# Substitutions in an antibody Fv directed at a rhodanese-related sulfurtransferase

The target was a rhodanese-related sulfurtransferase from Flavobacteriales, or possibly one domain of it.

Target sequence: MSTTITEFKHVKEYLEKEALVLDVRTEAEYNEGHVKDSLHIVLDELEYEIDQLKALQKPIITCCRSGARSQKAKDILEENGIDVINGGPWQHVESYI

Starting heavy chain (HC) and light chain (LC), each numbered sequentially: VH: QVQLQESGPGLVKPSETLSLTCTVSGFIEVFDEFHWVRQAPGKGLEWLGVIFVNGSTIYNTPFTSRLTISVDTSKNQFSLKLSSVTAADTAVYYCARVRAQAVDHWGQGTLVTVSS VL: EIVLTQSPDFQSVTPKEKVTITCRASQSSKKPVHWYQQKPDQSPKLLIKHTSTLESGIPSRFSGSGSGTDFTLTINSLEAEDAATYYCQQSENLRLTFGQGTKLEIK

Predicted complex (target, then binder):
């Protein structure tokens, strides 16, 4: 089950490595509340930012509402060689900050 | 909303250095791309180069020996210097922001004329 | 190096007509094409991003399509205010390439 608690492990470890938090929710969702200083790229546009994200040379923690969109984001980024984890719901990621 | 505004001298003498500044108002993301694009009178759009928030740059090949793009993040500014100008460098110069591979914001443009 | 070639370079058009502008890439890059409108003495304005996605605030008479090397911008029922120069653009390896432009004038 891809949305189990084990898929949201390592958030603290990645934050300690100076990972960037990437929120892949809609603009409306992001504007209603998000992790402070997180990057925002709507999931459907993520494929167009891969080269830019690679150039940052930082690990990434993806987040969304429930973990489903952030899992798709993790899969896309990982296929492109980016060090990335699925952080699950953005509130889960926020709880470690 | 992001807004971009070019500033600098409108007249430059041949062989001198063209220098422009783009001031960005609004929030800048670490992955934002800031490009310079120019348009000679009656001609199309010509890409000059890009700078990233971290200061790294990529220049269009014809300009690599003459072009310098820099950023001052404390002032939300990025700058263009083009050395050894000739009349062929007369153009409207635009600063532009790219996200998701498209230019989503353009400055108003500033005409630079190279003339004696 | 990828070159974008637009067609036609110039077209004189009548209001209410359907207008199609093409953009052809010299090689397939699998990258989308973006379209801009530039009116005289103005900055370009983004119309269509990612080949077919209409930018917010742009009238629905504009549409985009294409893949591979062949891309089109369509204006269904041209209006007088659409007289402008149109540019296609691709980004590859963080570099921008623009087509040479297509100028539309009202007959």
């Amino acid at each position: 089950m891809s949305t189990t608690i084990t898929e949201f492990k390592h958030v603290k470890e990645y934050l300690e490595k100076e990972a960037l938090v990437l929120d892949v929710r809609t603009e409306a969702e992001y504007n209603e509340g998000h992790v402070k200083d997180s990057l925002h790229i709507v999931l459907d546009e993520l494929e167009y930012e891969i080269d830019q994200l690679k150039a940052l040379q930082k690990p990434i923690i993806t987040c969304c509402r429930s973990g489903a969109r952030s899992q798709k984001a993790k899969d896309i980024l990982e296929e492109n060689g980016i060090d990335v984890i699925n952080g699950g719901p953005w509130q889960h990621v926020e709880s470690y900050i | 909303q992001v807004q971009l505004q070019e500033s600098g001298p409108g007249l430059v003498k041949p062989s001198e250095t063209l220098s422009l500044t783009c001031t960005v108002s609004g929030f800048i993301e670490v992955f934002d791309e800031f490009h310079w694009v120019r348009q000679a009178p009656g001609k199309g759009l010509e890409w000059l180069g890009v700078i990233f928030v971290n200061g790294s740059t990529i220049y269009n090949t014809p300009f690599t020996s003459r072009l310098t793009i820099s950023v001052d993040t404390s002032k939300n500014q990025f700058s263009l210097k083009l050395s050894s100008v000739t009349a062929a460098d007369t153009a409207v110069y635009y600063c532009a922001r790219v996200r998701a591979q498209a230019v989503d914001h353009w400055g108003q443009g500033t005409l630079v004329t190279v003339s004696s | 190096e990828i070159v974008l070639t637009q067609s036609p370079d110039f077209q004189s058009v009548t209001p209410k007509e359907k207008v199609t502008i093409t953009c052809r890439a010299s090689q397939s890059s699998k990258k989308p094409v973006h379209w801009y409108q530039q009116k005289p003495d103005q900055s370009p304005k983004l119309l269509i991003k990612h080949t077919s996605t209409l930018e917010s605030g742009i009238p629905s008479r504009f549409s985009g399509s294409g893949s591979g090397t062949d891309f089109t911008l369509t204006i269904n029922s041209l209006e007088a205010e659409d007289a402008a120069t149109y540019y296609c653009q691709q980004s590859e390896n963080l570099r921008l390439t623009f087509g040479q432009g297509t100028k539309l004038e009202i007959k």

Every structure and every effect on binding described here came from computation, not from an experiment.

## Mutant 1: HC V30I + HC F31Y

The HC V30I + HC F31Y mutant was predicted to associate about as readily as the starting design, which remained the current lead. In CDR-H1, HC I30 lay against target L20 and L39 instead of L56. HC Y31 gave up packing on target I41 but formed a hydrogen bond to the backbone of target H40. Gains and losses may have cancelled.

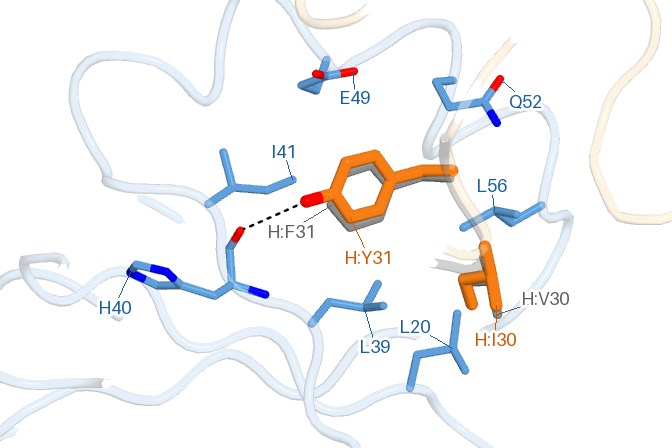
HC V30I and HC F31Y, with old side chains in gray, new ones in orange, and target residues, including L20, L39, H40 and Q52, in blue. In every panel, a dashed line is a polar contact in that particular model; the description keeps to bonds found in a majority of the models.

## Mutant 2: HC F31T + LC P32Q

In the modelled complex, HC F31T + LC P32Q was an affinity-reducing change. The small threonine no longer reached target I41, while LC Q32 in CDR-L1 rested on target Y48, as proline had. LC H50 also lost touch with target E45. Thinner packing was a plausible cause, though neither substitution was tested alone.

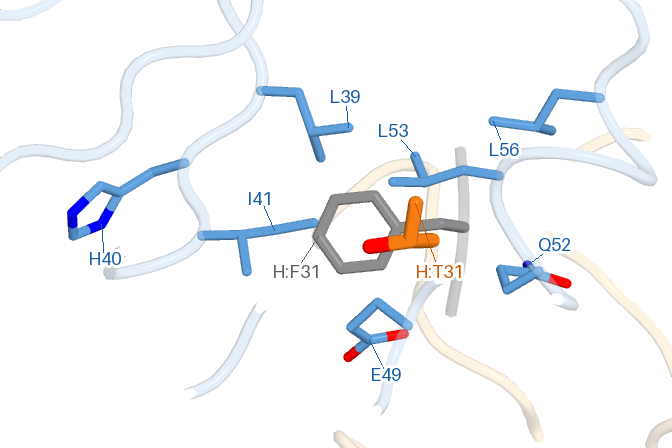
HC F31T with target L39, I41, Q52 and their neighbors.

## Mutant 3: LC K49F + LC L94N

By the model's reckoning, LC K49F + LC L94N gave a far weaker binder than the current lead. No reliable complex emerged. LC L94 had only grazed target D51, whereas the framework residue LC K49 had formed a salt bridge with target E45. Phenylalanine cannot pair with a carboxylate in that way, which made it the likelier culprit.

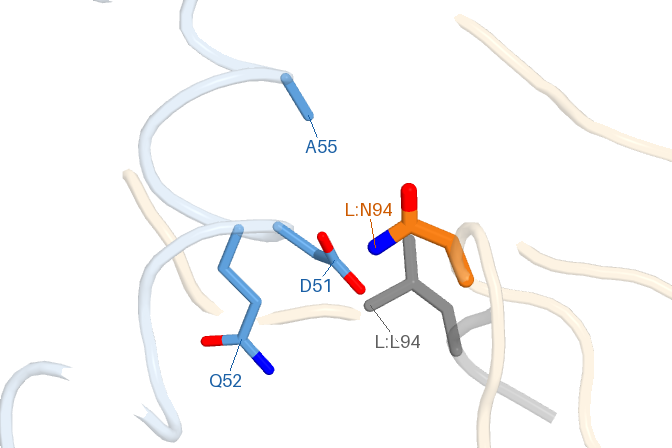
LC L94N with target D51, Q52 and A55.

## Mutant 4: HC V30I + HC F34V

The binder was changed by HC V30I + HC F34V, with no net effect on predicted binding. HC V30 had rested against target L56, and isoleucine only brushed target L39 and L56. HC position 34 made no lasting target contact with either side chain.

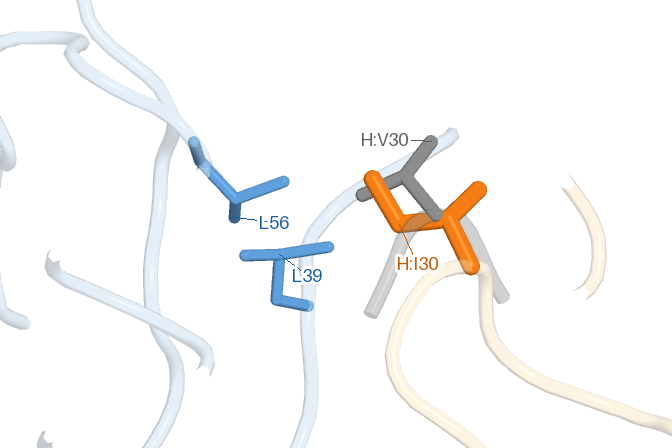
HC V30I with target L39 and L56.

## Mutant 5: HC E29Q + HC Q101I

When HC E29Q + HC Q101I was introduced, the computed verdict for binding was improvement, and this mutant became the current lead. HC E29 had scarcely reached target S38 and L39, but glutamine made a hydrogen bond to the backbone of target H40. In CDR-H3, HC I101 kept the contact with target Y48 using a more hydrophobic side chain.

Elsewhere, HC F31 lost its backbone hydrogen bond to target Q52, and HC E33 no longer sat near the like charge of target E49. The new bond, nonpolar packing and reduced repulsion from an acidic surface could each have helped, so the credit belonged to the pair.

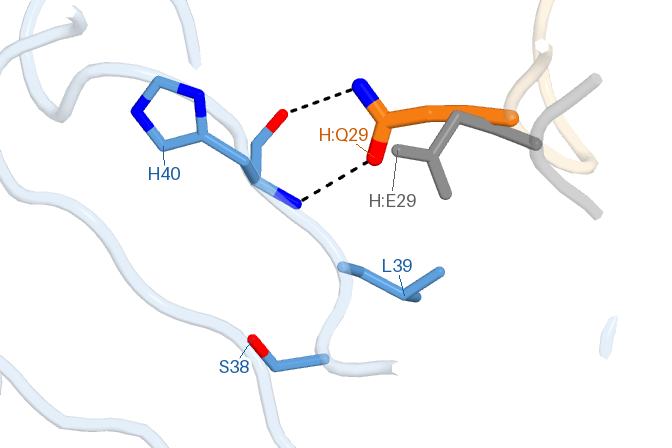
HC E29Q with target S38, L39 and H40.

## Mutant 6: HC I101L

For the binder in complex with the target, HC I101L was predicted to be affinity-neutral and was not kept. Leucine lay against target Y48 just as isoleucine had, suggesting that the ring accepted either branching pattern.

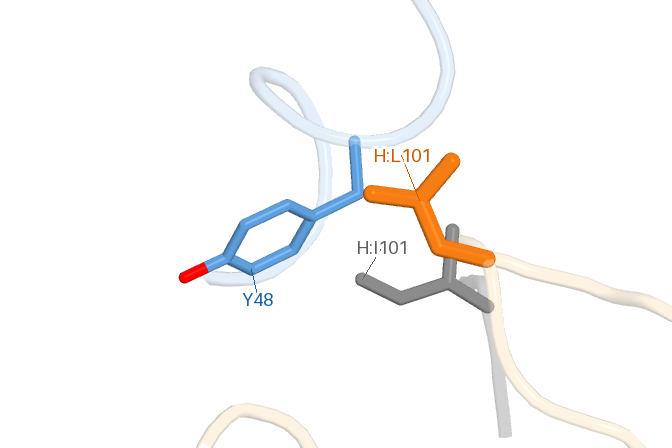
HC I101L with target Y48.

## Mutant 7: HC F31Y + HC A100Y

The model judged HC F31Y + HC A100Y a weaker binder than the current lead. HC Y31 traded packing on target L39 for hydrogen bonds with target H40 and Q52. HC Y100 kept alanine's contacts and added packing on target I41 and E49, while LC H50 lost target E45. These mostly richer contacts did not explain the decline.

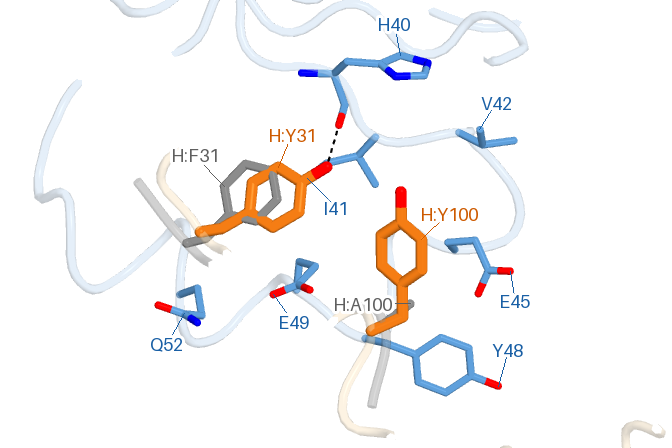
HC F31Y and HC A100Y with target H40, I41, E45, Y48, E49 and Q52.

## Mutant 8: HC Q29A + LC H50M

What followed from HC Q29A + LC H50M was a large impairment of predicted binding, and the Fv could not be placed with confidence. Alanine lacked the amide with which HC Q29 had bonded to the target H40 backbone. Methionine replaced a CDR-L2 ring that had fitted against target E45 and Y48. Either loss could have mattered.

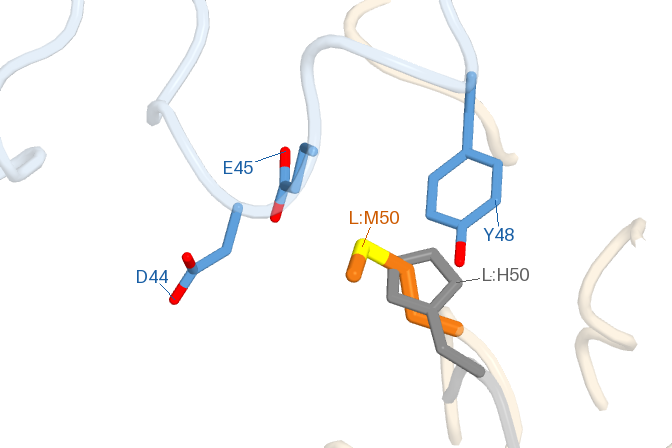
LC H50M with target D44, E45 and Y48.

## Mutant 9: HC F52L + LC H50I

With HC F52L + LC H50I in place, the computed verdict was severe impairment. HC position 52, in CDR-H2, had no stable target contact in the current lead or the mutant, and LC I50 still touched target E45 and Y48. The contacts therefore gave no clear reason, although a branched aliphatic group may have been a poor substitute for histidine's flat, polar ring.

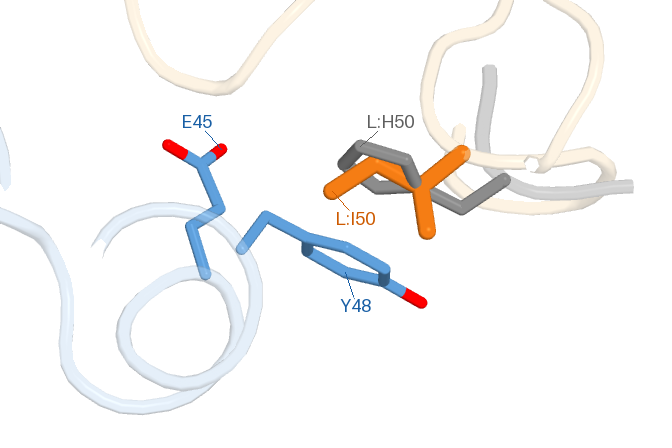
LC H50I with target E45 and Y48.

## Mutant 10: HC F52L + HC I101E

The HC F52L + HC I101E mutant was expected to associate less readily than the current lead. HC position 52 again had no lasting target contact, and HC E101 still lay on target Y48. A carboxylate probably suited this ring and its acidic neighbors less well than isoleucine, but an indirect cost of HC F52L could not be excluded.

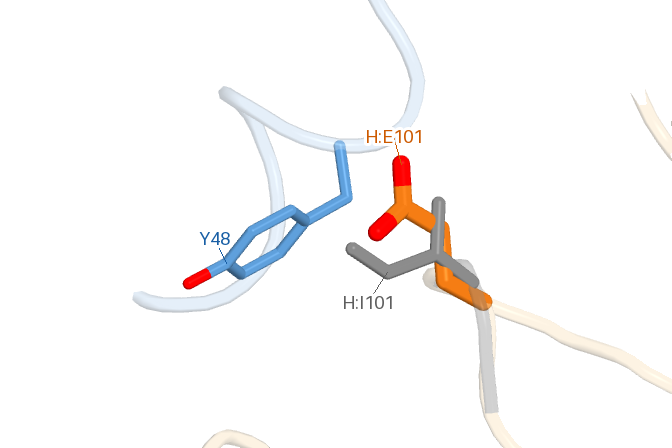
HC I101E with target Y48.

## Mutant 11: HC F31K

In the computed complex, HC F31K was an affinity-neutral change, and the current lead stood. Phenylalanine had covered target L39, I41, E49 and Q52. Lysine retained only I41 and E49 but formed a salt bridge with the latter. Charge pairing apparently made up for lost packing, so an aromatic ring was not essential here.

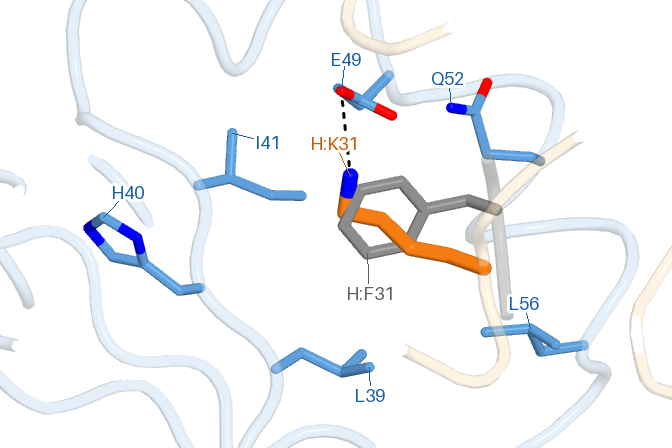
HC F31K with target L39, I41, E49 and Q52.

## Mutant 12: HC A100V + HC I101Y

As modelled, HC A100V + HC I101Y was a far weaker binder than the current lead, with no dependable bound structure. HC A100 had nestled against target E45 and Y48 and made a backbone hydrogen bond to target E49, with HC I101 also on Y48. Enlarging both residues may have disturbed the fit of CDR-H3 against this helix.

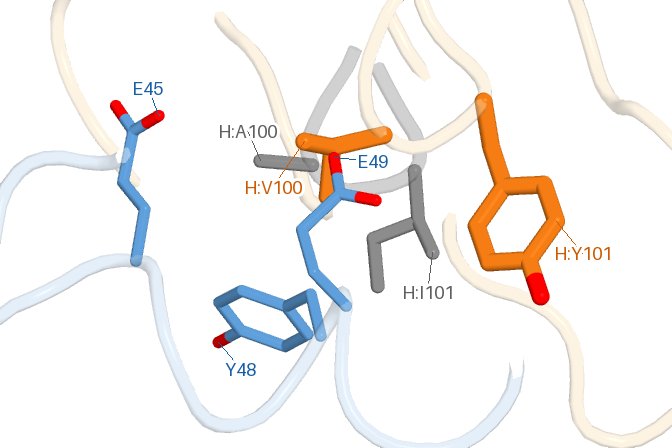
HC A100V and HC I101Y with target E45, Y48 and E49.

## Mutant 13: HC F31N

The binder was changed by HC F31N, and what followed was enhancement of predicted binding, making this the current lead. In place of phenylalanine's broad packing, asparagine made a hydrogen bond to target E49 and a backbone hydrogen bond to target Q52. HC Q29 also settled against target L39.

An amide can donate a hydrogen bond to a carboxylate. Because lysine had engaged target E49 without a net gain, the advantage probably lay in the fit of the shorter, less flexible side chain and in the recovered backbone bond.

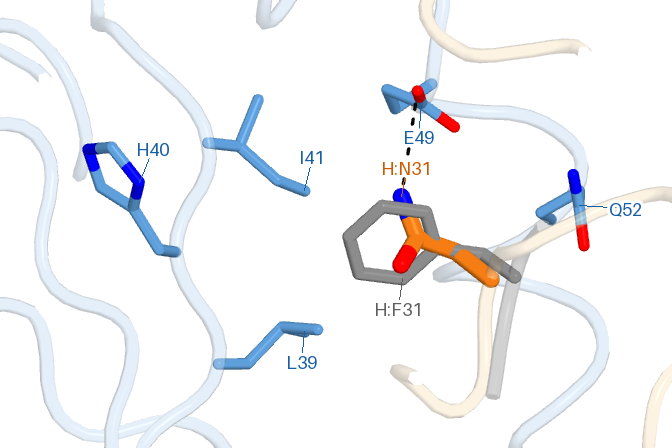
HC F31N with target L39, H40, I41, E49 and Q52.

## Mutant 14: HC V30Y + HC R99N

On introducing HC V30Y + HC R99N, the predicted verdict was severe impairment, and the binding orientation was left uncertain. HC V30 had leaned on target L56, and HC R99 had lightly touched target E49. Tyrosine may have been too bulky, or removing a positive charge near an acidic helix may have been costly.

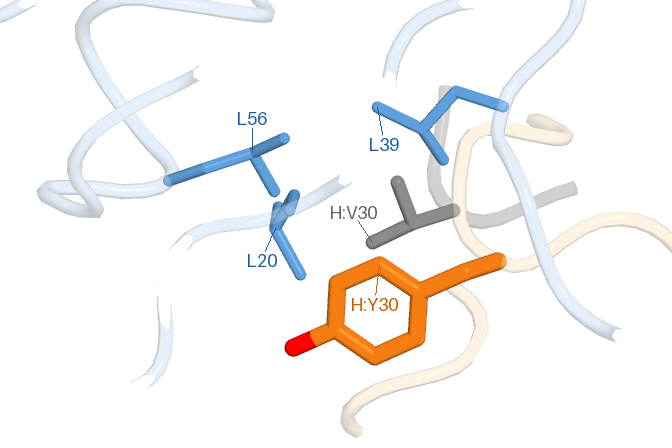
HC V30Y with target L20, L39 and L56.

## Mutant 15: HC V30I

The HC V30I mutant was computed to associate about as readily as the current lead and was not carried forward. Isoleucine kept target L56 and also reached target L20 and L39. Together with mutants 1 and 4, this suggested that valine already supplied what this leucine patch rewarded.

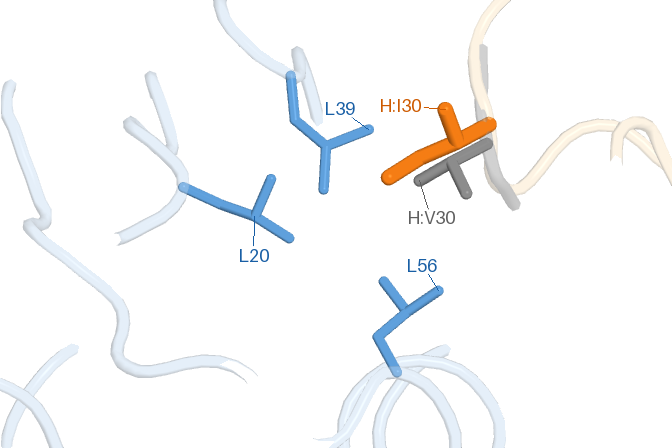
HC V30I with target L20, L39 and L56.

## Mutant 16: LC H50M

LC H50M was predicted to be a strongly affinity-reducing change, and it yielded no trustworthy complex. As a lone substitution, it showed that replacing this histidine could by itself account for a loss like that of mutant 8. Since isoleucine had also fared badly, alongside HC F52L, target E45 and Y48 seemed to prefer a polar ring to a nonpolar chain.

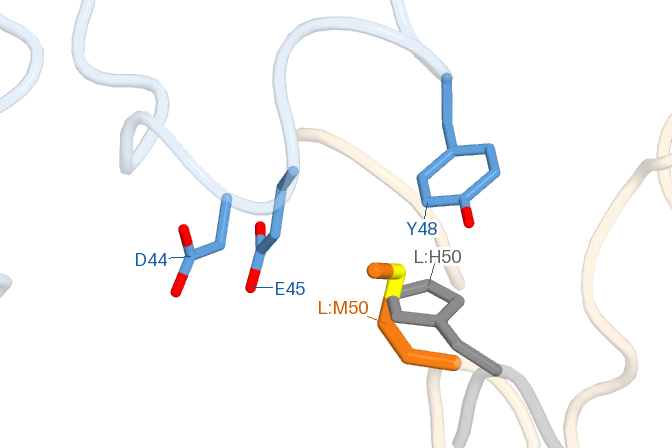
LC H50M with target D44, E45 and Y48.

## Mutant 17: HC F27V + HC E33R

By the model's estimate, HC F27V + HC E33R was a weaker binder than the current lead. HC E33 had hydrogen-bonded to target Q52, whereas arginine lay against it and formed a salt bridge with target E49. HC N31 lost its hydrogen bonds to both residues, so arginine may have displaced a better partner. HC position 27 had no persistent target contact, but valine there could have altered the loop's shape.

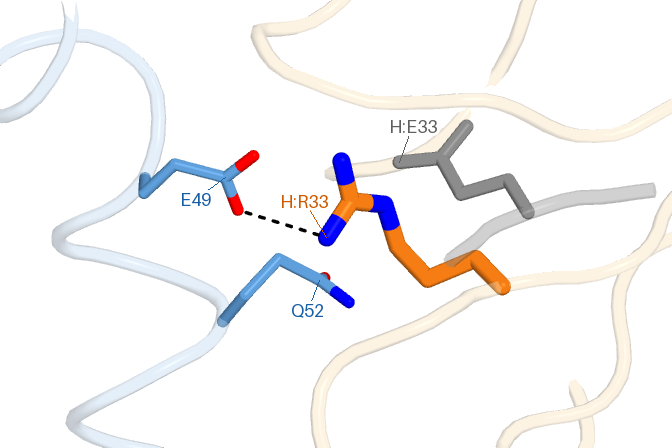
HC E33R with target E49 and Q52.

## Mutant 18: HC I101L + LC L94H

Changing the binder by HC I101L + LC L94H enhanced predicted binding, and this mutant became the current lead. HC L101 stayed on target Y48. In CDR-L3, LC L94 had lacked a stable contact, whereas histidine packed against target Q52. HC I101L alone had been neutral in an earlier background, so histidine was the likelier source of the gain, though it was never tested alone.

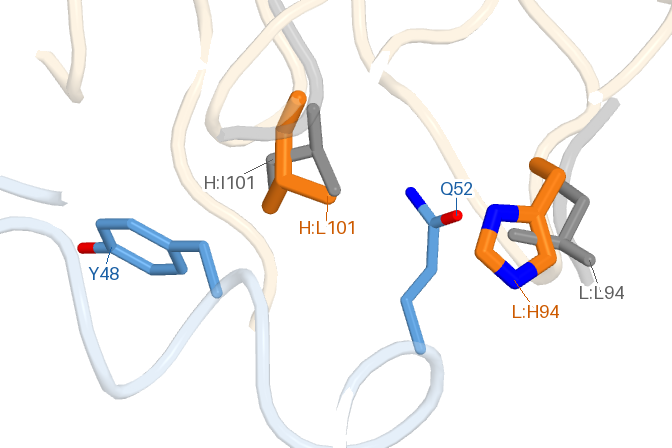
HC I101L and LC L94H with target Y48 and Q52.

## The design with HC E29Q + HC F31N + HC Q101L + LC L94H

The best design overall combined the substitutions retained from mutants 5, 13 and 18. It was predicted to bind far better than the starting design, and its interface was modelled with confidence.

Final sequence: VH: QVQLQESGPGLVKPSETLSLTCTVSGFIQVNDEFHWVRQAPGKGLEWLGVIFVNGSTIYNTPFTSRLTISVDTSKNQFSLKLSSVTAADTAVYYCARVRALAVDHWGQGTLVTVSS VL: EIVLTQSPDFQSVTPKEKVTITCRASQSSKKPVHWYQQKPDQSPKLLIKHTSTLESGIPSRFSGSGSGTDFTLTINSLEAEDAATYYCQQSENHRLTFGQGTKLEIK

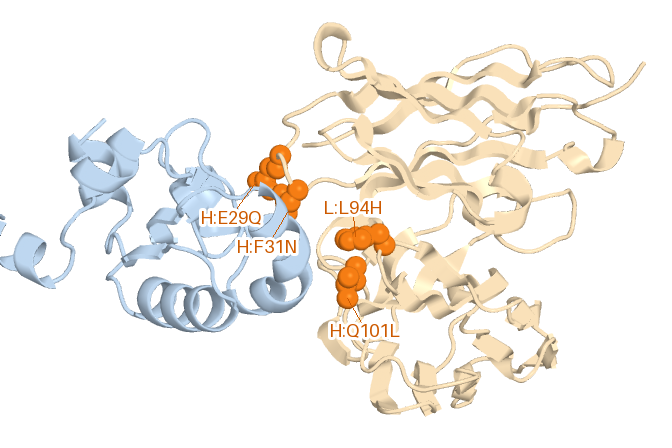
The whole final complex, with the target in pale blue, the binder in pale orange, and side chains that differ from the start as orange spheres.

## What this target wanted from a binder

The predictions favored a close fit around target E45 and Y48. LC H50 had the clearest support, since replacing it alone was very costly. Around it, the favored arrangement had a positive charge at LC 49 for target E45, proline at LC 32, a small alanine at HC 100, and leucine or isoleucine at HC 101 on target Y48. These preferences rested mostly on paired substitutions.

Around target E49 and Q52, the predictions favored polar partners: asparagine at HC 31, glutamate at HC 33 and probably histidine at LC 94, with HC F52 also touching Q52 in the final model. Along the neighboring surface, they favored glutamine at HC 29 for the target H40 backbone, and valine or isoleucine at HC 30 for target L39 and L56.

They argued against methionine at LC 50. Less certainly, they also disfavored isoleucine there, loss of the LC K49 charge, larger residues at HC 100, tyrosine at HC 30, glutamate or tyrosine at HC 101, leucine at HC 52 and arginine at HC 33. Extra packing or a new salt bridge did not by itself ensure better predicted binding.